Walk-through of a computational minibinder design against MraZ

The target is the transcriptional regulator MraZ from an unclassified Ruminococcus; the sequence shown may be one domain of it.

Target sequence: MRKFSRERAVNVKMAGKMLKGSYTQSVDAKGRMAFPAKLRELMGESYVLTRGVGGCIFVFTPELFDAKAEKLSEQPMTATITVQRTLMANAVDVDADKQGRILIPQRLREMAGIDSEAVVTGVTDHCEIWNADKWNEKNSISDEEYMKALEAAGF

Starting binder, a 91-residue minibinder: SKLSEAERKALEKELKKLQKEFNKYDDKLDDIKKEQKKLRKAIRKAYAKGASKAVIKALEAAYLKARKEYRKIFKKIQKVLEKIEEVEAKL

Folding the sequences together gives this model.
């Protein structure tokens, strides 16, 4: 009979911490990429990767993925069937190795345009993996556009 | 308030019982997590093979059933953890 684990008790109690930051990472010829240590510290060593929005790869903890997938299934099927299919059909479980690297499946690397370099970002409750050029394009916003967005959000 | 030796021993015995119960539910959650992982893989493969709507619907129903059981056990383990913390506060 295993002993009580304080670490596992903390995981049951703890709400996830806010994921943030951007990290440029190398991707080797096999498709392995070191998952940023600060994000791994918060997310653990097991992830679900799937097709994201805007050409990125979404990275979830398995728990968050399952909760989001369940919530999506509560919507009318006619409104959500394409999203459900895209999310589930492209979902792949990966584990970090001893060096903290994950294998990004070839299909997802092709979809996202990832070759030898990627940007990993924390986005509150999940992470995203981007082609570096696409990341710069999607996050290139003029000061005027940024000011308008901040004002619309109540800043 | 101060604890007698007998009171402390009784609380320590209750704490061990609660920790055992926590481990029981934690093991059940691990089993359900494994089932959810199997079902995520089966659903992905079913889509990749162009399986019928009936097959995919059955897999998704099993997946949602596993989610319901997960939430049930998770609520139970949280209650056990609250009791553990209450006993620990008395020690």
């Amino acid at each position: 009979m295993r002993k009580f684990s304080r670490e596992r008790a903390v995981n049951v109690k703890m709400a996830g911490k806010m994921l943030k930051g951007s990290y440029t990472q190398s991707v080797d010829a096999k498709g392995r990429m070191a998952f940023p240590a600060k994000l791994r510290e918060l997310m653990g060593e097991s992830y679900v990767l799937t097709r994201g929005v805007g050409g990125c790869i979404f990275v979830f903890t398995p728990e968050l993925f399952d909760a989001k997938a369940e919530k999506l299934s509560e919507q009318p099927m006619t409104a959500t069937i394409t999203v459900q299919r895209t999310l589930m059909a492209n979902a792949v479980d990966v584990d970090a190795d001893k060096q903290g690297r994950i294998l990004i499946p070839q299909r997802l690397r092709e979809m996202a345009g990832i070759d030898s370099e990627a940007v990993v970002t924390g986005v509150t409750d999940h992470c995203e993996i981007w082609n570096a050029d696409k990341w710069n394009e999607k996050n290139s916003i003029s000061d005027e556009e940024y000011m308008k967005a901040l004002e619309a959000a109540g800043f | 308030s101060k604890l007698s030796e007998a009171e402390r021993k009784a609380l320590e015995k209750e704490l061990k019982k609660l920790q055992k119960e926590f481990n029981k539910y934690d093991d059940k959650l691990d089993d359900i997590k494994k089932e959810q992982k199997k079902l995520r893989k089966a659903i992905r493969k079913a889509y990749a093979k162009g399986a019928s709507k009936a097959v995919i619907k059955a897999l998704e129903a099993a997946y949602l059933k596993a989610r319901k059981e997960y939430r049930k056990i998770f609520k139970k383990i949280q209650k056990v953890l609250e009791k553990i913390e209450e006993v620990e506060a008395k020690l």

The structures and the binding outcomes described here are all computed from modeled complexes of target and binder, and none has been measured.

Step 1. The first substitutions were Asp30Glu, Arg40Lys and Arg44Phe, all on the binder's first helix. Together they are predicted to be strongly harmful, and the starting design stayed the incumbent. In that design, Asp30 formed a salt bridge with the target's Arg8. Arg40 packed against target Val48 and Phe65 while pairing with the acidic Asp66 and Asp93. Arg44 lay on Ala89 and Val92, and its side chain hydrogen-bonded to the backbone of Ala91. With all three changed, the model found no reliable placement for the binder, so there are no new contacts to compare. One possible contributor is Arg44Phe, since phenylalanine cannot make that side-chain hydrogen bond.

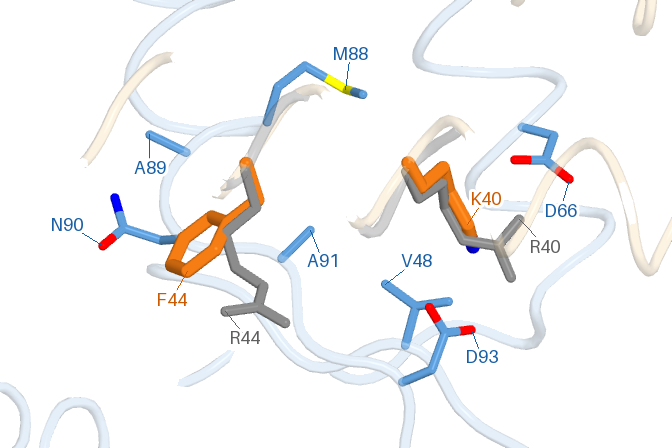
Arg40Lys and Arg44Phe laid onto the earlier design's pose, with the old side chains gray, the new ones orange and target residues, including Asp66, Ala91 and Asp93, blue. Only one of the repeated predictions is pictured each time, with dashes for its possible hydrogen bonds; some don't hold up in repeat predictions, and the text doesn't count them.

Step 2. Two second-helix residues changed next: Tyr63Phe and Arg67Lys. Predicted binding was greatly reduced relative to the incumbent, which was kept. Tyr63 had hydrogen-bonded to the target's Asp66 and rested on Asp66, Ala69 and Met88. Arg67 had packed on Asp66 and Glu70 and formed a salt bridge with Glu70. The modeled complex lost its definition, so the fate of each contact is unknown. Lysine keeps the positive charge, whereas phenylalanine lacks the hydroxyl group of tyrosine; that loss may have mattered, though the pair was never separated.

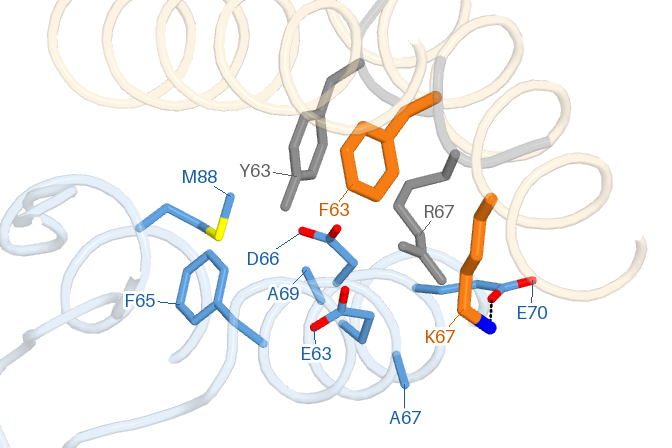
Tyr63Phe and Arg67Lys, shown with target residues including Asp66, Glu70 and Met88.

Step 3. This step combined Ile43Tyr on the first helix with Leu64His and Phe74His on the second. The calculation strongly disfavored the trio, and the incumbent was unchanged. Ile43 had sat against the target's Met88, and Leu64 against Glu70 and Ser73, while Phe74 made only slight contact with Val12. No trustworthy pose emerged for the variant. All three substitutions put a more polar side chain where a greasy one had been, which may have weakened the packing, but the step cannot say which of them did the damage.

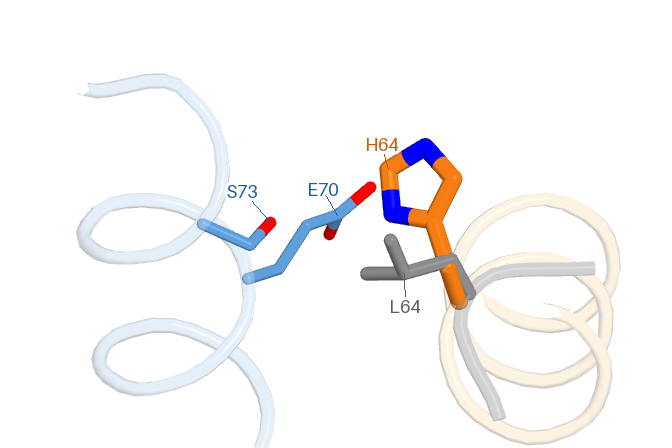
Leu64His laid onto the earlier design's pose, beside target Glu70 and Ser73.

Step 4. Asp26Ser and Arg40Lys were then tried together on the first helix. The pair is predicted to be severely damaging, so the incumbent stood. Asp26 had packed on the target's Arg2 and formed salt bridges with both Arg2 and Arg8; Arg40 held the same contacts with Val48, Phe65, Asp66 and Asp93 as before. Again the model could not place the binder with confidence. Serine carries no charge to offer the two arginines, a plausible part of the problem, although Arg40Lys came along with it and its share remains unknown.

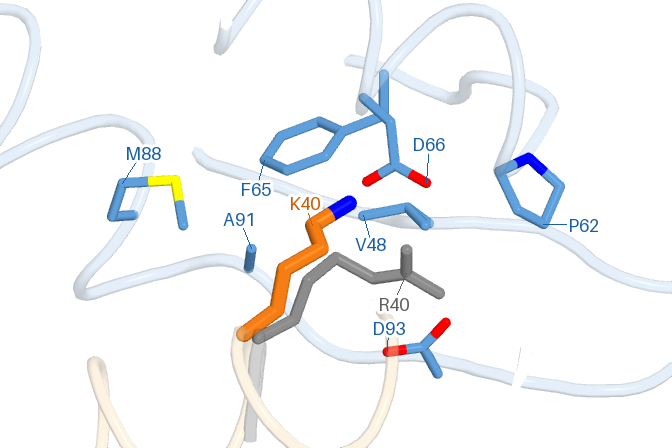
Arg40Lys laid onto the earlier design's pose, near target Val48, Phe65, Asp66 and Asp93.

Step 5. The substitutions here were Phe22Trp on the first helix, with Lys57Gln and Phe74Ser on the second. Predicted binding was improved, and this variant became the new incumbent. Trp22 kept the packing of Phe22 on the target's Phe4, Arg8 and Ala9 but gave up Val12. Residue 57 had no steady contact before or after, and Ser74 lost the faint touch on Val12. Nearby, the side chain of Asn23 now hydrogen-bonded to the backbone of Phe4, while Lys20 and Asp26 lost packing on Met1 and Arg2. Tryptophan's large aromatic surface may suit the site around Phe4, but the three substitutions were not tested apart.

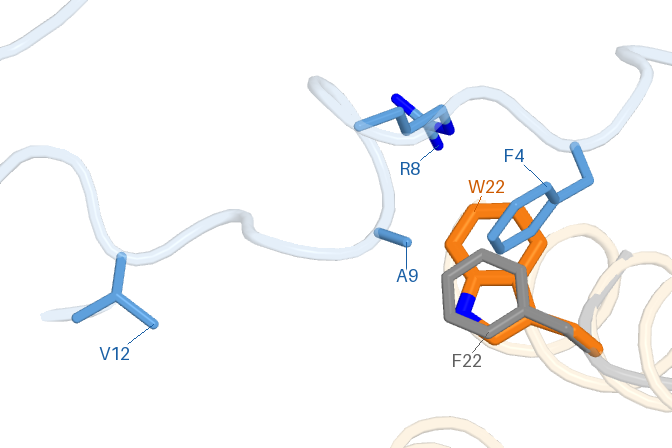
Phe22Trp, with target Phe4, Arg8, Ala9 and Val12.

Step 6. Gln19Met and Gln36Asn on the first helix were joined by Arg71Phe on the second. The combination is expected to reduce affinity sharply, and the incumbent was retained. Met19 still packed on the target's Phe4. Asn36 kept the hydrogen bond to Asp66 but lost the packing that Gln36 had there. Phe71 lost all steady contact with Glu70, which Arg71 had both packed on and paired with. The likeliest reason is this missing positive charge opposite Glu70.

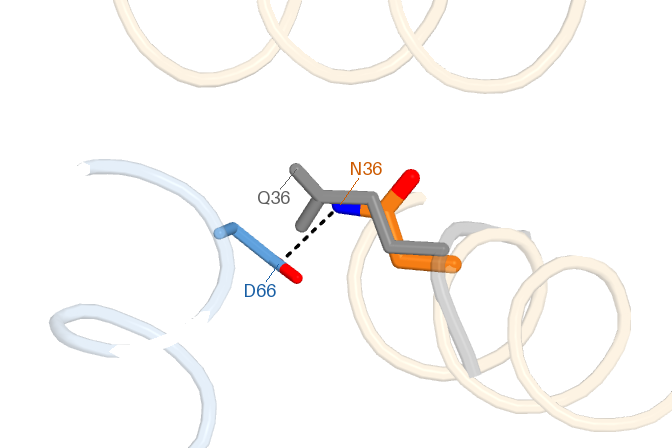
Gln36Asn, with target Asp66.

Step 7. A single substitution followed, Asn23Asp on the first helix. Predicted binding was essentially unchanged, so the incumbent kept its asparagine. Asp23 still packed on the target's Lys3 and hydrogen-bonded through its side chain to the backbone of Phe4, and it also gained packing on Phe4. Elsewhere, the salt bridge between Asp30 and the target's Arg8 disappeared. A negative charge close to Lys3 should be compatible, and any benefit may have been offset by that loss.

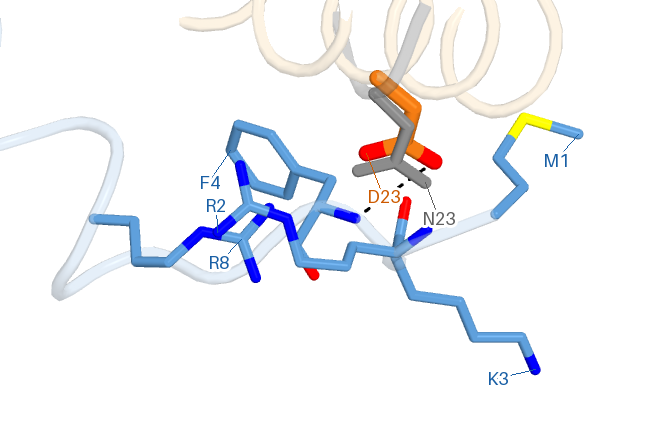
Asn23Asp, shown among target residues including Arg2, Lys3 and Phe4.

Step 8. Three tyrosines changed at once: Tyr47Phe on the first helix, Tyr63Trp and Tyr70Ile on the second. The set is predicted to be harmful, and the incumbent remained. Phe47 kept its packing on the target's Arg85 and Ala89. Trp63 still hydrogen-bonded to Asp66 and lay on Ala69, but it exchanged Met88 for Glu70. Ile70 lost a marginal contact with Glu63. The bulkier tryptophan may have disturbed its surroundings, since Gln36 lost its hydrogen bond to Asp66 and Leu64 its packing on Ser73.

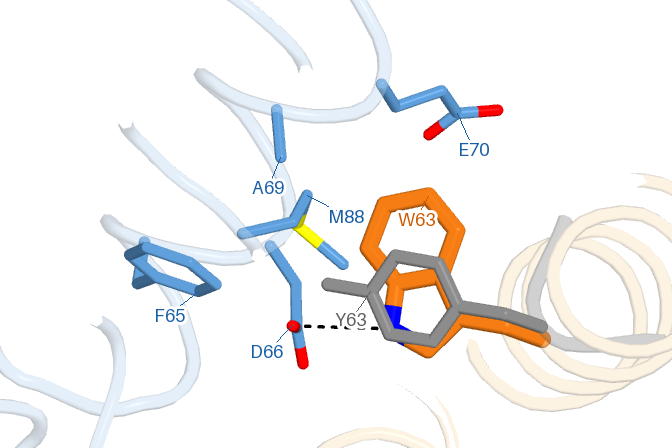
Tyr63Trp, with target residues including Asp66, Ala69, Glu70 and Met88.

Step 9. Gln19Arg and Tyr47Leu on the first helix were combined with Tyr63His on the second. As a group they are predicted to be tolerated, with binding about the same, and the incumbent was not replaced. Arg19 still packed on the target's Phe4. Leu47 held Arg85 and Ala89 and added Met88. His63 kept its hydrogen bond to Asp66 but no longer reached Ala69 or Met88. Tyr70 gained packing on Glu63, while Lys33 lost a salt bridge with that residue. Leucine's nonpolar bulk may have made up for some of what His63 gave away.

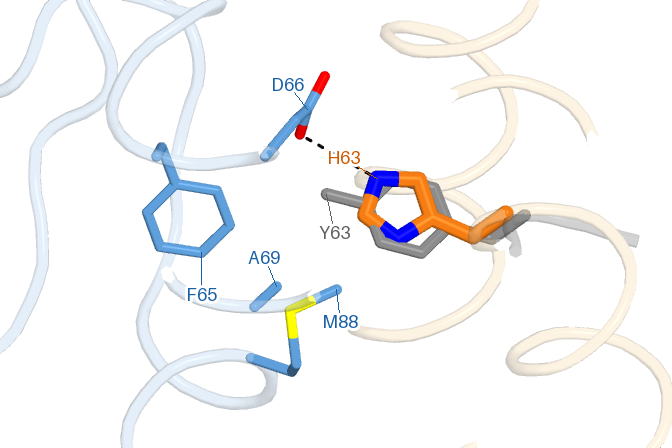
Tyr63His, near target Phe65, Asp66, Ala69 and Met88.

Step 10. Next came Tyr47Thr on the first helix and Arg67Val on the second. The calculation strongly disfavored them, leaving the incumbent in place. Thr47 only grazed the target's Ala89 and no longer contacted Arg85. Val67 still packed on Asp66 and Glu70 but lost Ala67 and the salt bridge with Glu70. Both replacements are smaller, and valine is also uncharged, so lost reach and lost charge together are a reasonable explanation.

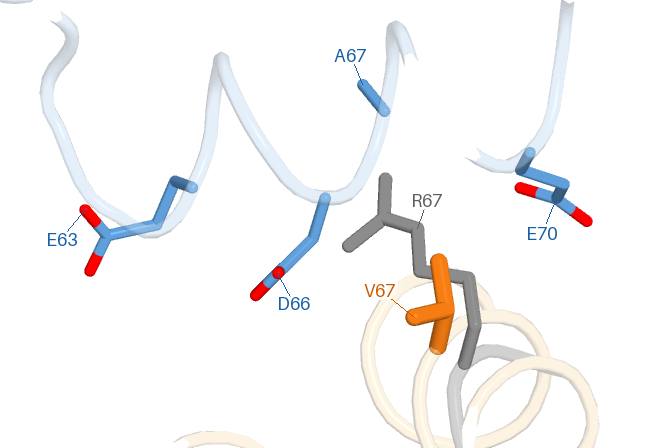
Arg67Val, with target Glu63, Asp66, Ala67 and Glu70.

Step 11. Tyr47Ile on the first helix was paired with Glu88Arg near the end of the second. Predicted binding was reduced, and the incumbent carried on. Ile47 preserved the packing on the target's Arg85 and Ala89. Arg88, however, made no steady contact, where Glu88 had formed a salt bridge with Arg6. Trp22 and Leu81 also lost Ala9, and Asn23 lost its hydrogen bond to the backbone of Phe4. Placing a positive charge near the target's Arg6 probably brought repulsion in place of attraction.

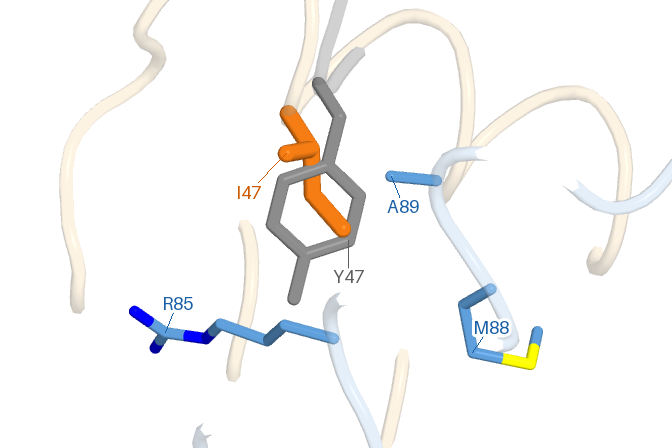
Tyr47Ile, with target Arg85, Met88 and Ala89.

Step 12. The substitutions were Trp22Met and Arg40Ser on the first helix and Arg67Glu on the second. They are predicted to be highly damaging in combination, and the incumbent held. Trp22 had covered the target's Phe4, Arg8 and Ala9; Arg40 had paired with Asp66 and Asp93; Arg67 had paired with Glu70 and packed on Asp66 and Ala67. The variant's pose was too uncertain to interpret. Two positive charges facing acidic target residues were removed, one of them replaced by a negative charge, which probably counted against it.

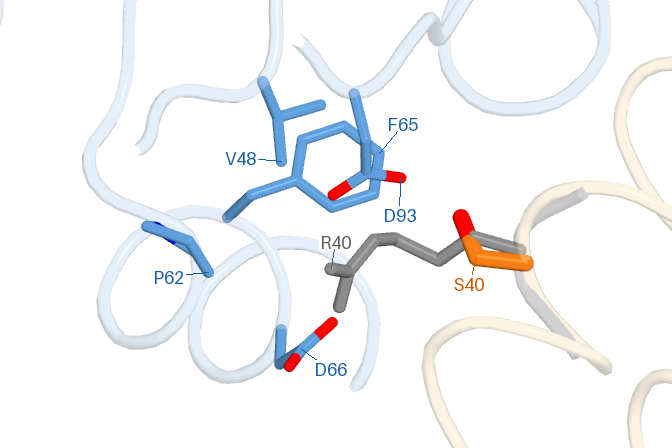
Arg40Ser laid onto the earlier design's pose, near target Asp66 and Asp93.

Step 13. Lys37Asn and Arg44Val on the first helix were made together with Glu88Gln on the second. Affinity is expected to fall greatly, so the incumbent was kept. Lys37 had packed on the target's Asp93 and formed a salt bridge with Asp95. Arg44 had packed on Val92, its side chain hydrogen-bonded to the backbone of Ala91, and Glu88 had paired with Arg6. No dependable pose was obtained. Each substitution removed a charge, and at positions 37 and 88 that charge had served a salt bridge, which may explain the drop.

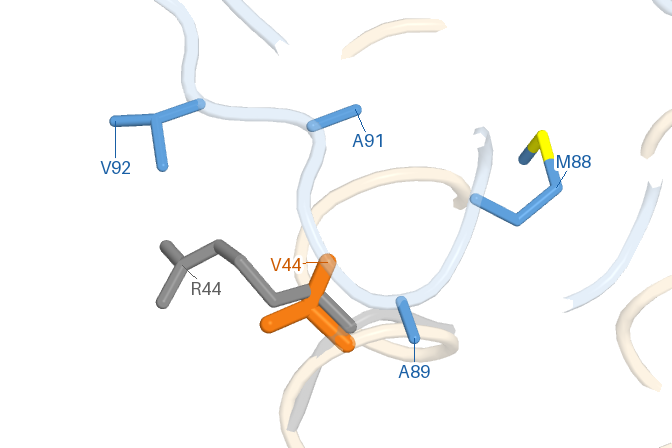
Arg44Val laid onto the earlier design's pose, with target Met88, Ala89, Ala91 and Val92.

Step 14. Glu60Phe, on the second helix, was tested alone. It is predicted to be advantageous, and the variant became the new incumbent. Glu60 had made no steady contact with the target, whereas Phe60 packed on Met88. The one recorded loss was Arg67's packing on Ala67. Because nothing else was changed, the predicted gain belongs to this substitution, and the likely reason is new nonpolar contact with the methionine.

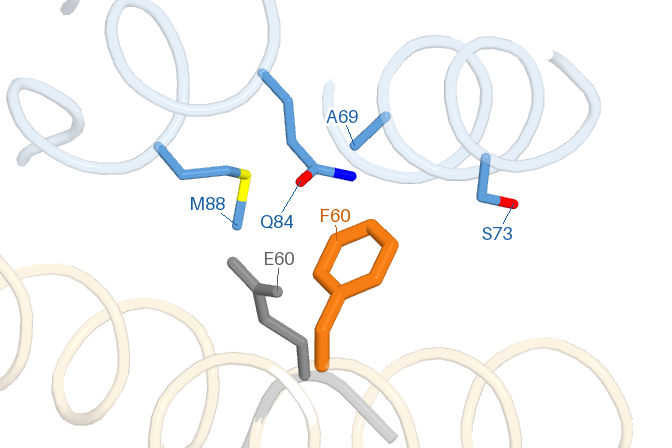
Glu60Phe, with target Ala69, Ser73, Gln84 and Met88.

Step 15. Gln36Leu on the first helix was combined with Arg71Lys on the second. The calculation favored the pair, which became the incumbent. Leu36 merely brushed the target's Asp66, giving up the hydrogen bond and packing of Gln36. Lys71 kept both the packing on Glu70 and the salt bridge with it. Lys37 regained its salt bridge with Asp95 and Arg67 its packing on Ala67, while Arg44 lost Ala89. The direct contacts at the two changed positions do not explain the improvement, and neither substitution can be credited alone.

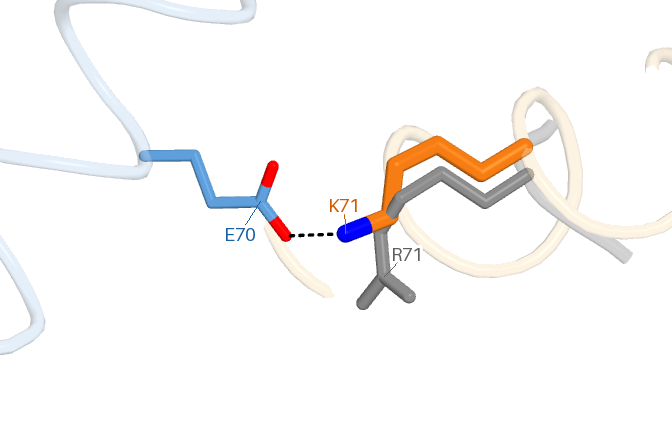
Arg71Lys, with target Glu70.

The last incumbent is the overall best, and its predicted binding is far better than that of the starting design. It carries Phe22Trp, Gln36Leu, Lys57Gln, Glu60Phe, Arg71Lys and Phe74Ser.

Final binder: SKLSEAERKALEKELKKLQKEWNKYDDKLDDIKKELKKLRKAIRKAYAKGASKAVIQALFAAYLKARKEYKKISKKIQKVLEKIEEVEAKL

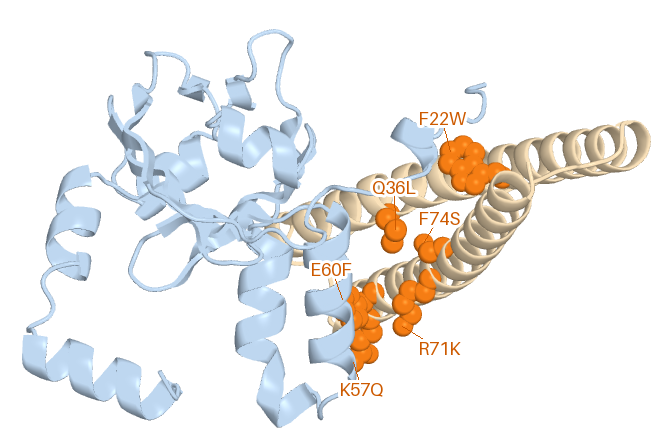
The whole final complex, with the target pale blue, the binder pale orange and the side chains that differ from the start shown as orange spheres.

What this target wants from a binder, as far as the predictions go, is positive charge against its acidic patch. Arg40 faces Asp66 and Asp93, Arg67 faces Glu70, and Lys37 faces Asp93 and Asp95. Every variant that changed one of these did much worse, even with lysine at 40 or 67, but always alongside other substitutions. Position 71 accepted lysine in a favorable pair, while phenylalanine there came in a poor trio. Arg44, which reaches the backbone of Ala91, also did badly in combination as phenylalanine or valine.

Around the target's Met88, the predictions favor nonpolar contact. Phe60 is the clearest case, having been tested alone. Position 47 seems to need enough bulk to cover Arg85 and Ala89: leucine appeared in a tolerated set, and threonine in a very poor one. At position 63, a side chain that hydrogen-bonds to Asp66 looks preferable, though keeping that bond did not rescue the tryptophan variant.

At the other end, near Phe4, a large aromatic at position 22 is favored, with tryptophan part of an improved set. Acidic residues at 26 and 88 suit the target's Arg2 and Arg6, and position 23 takes asparagine or aspartate equally well. The things to avoid are negative charge facing Asp66 and Glu70, positive charge facing Arg6, and small or polar replacements where the binder packs on the target.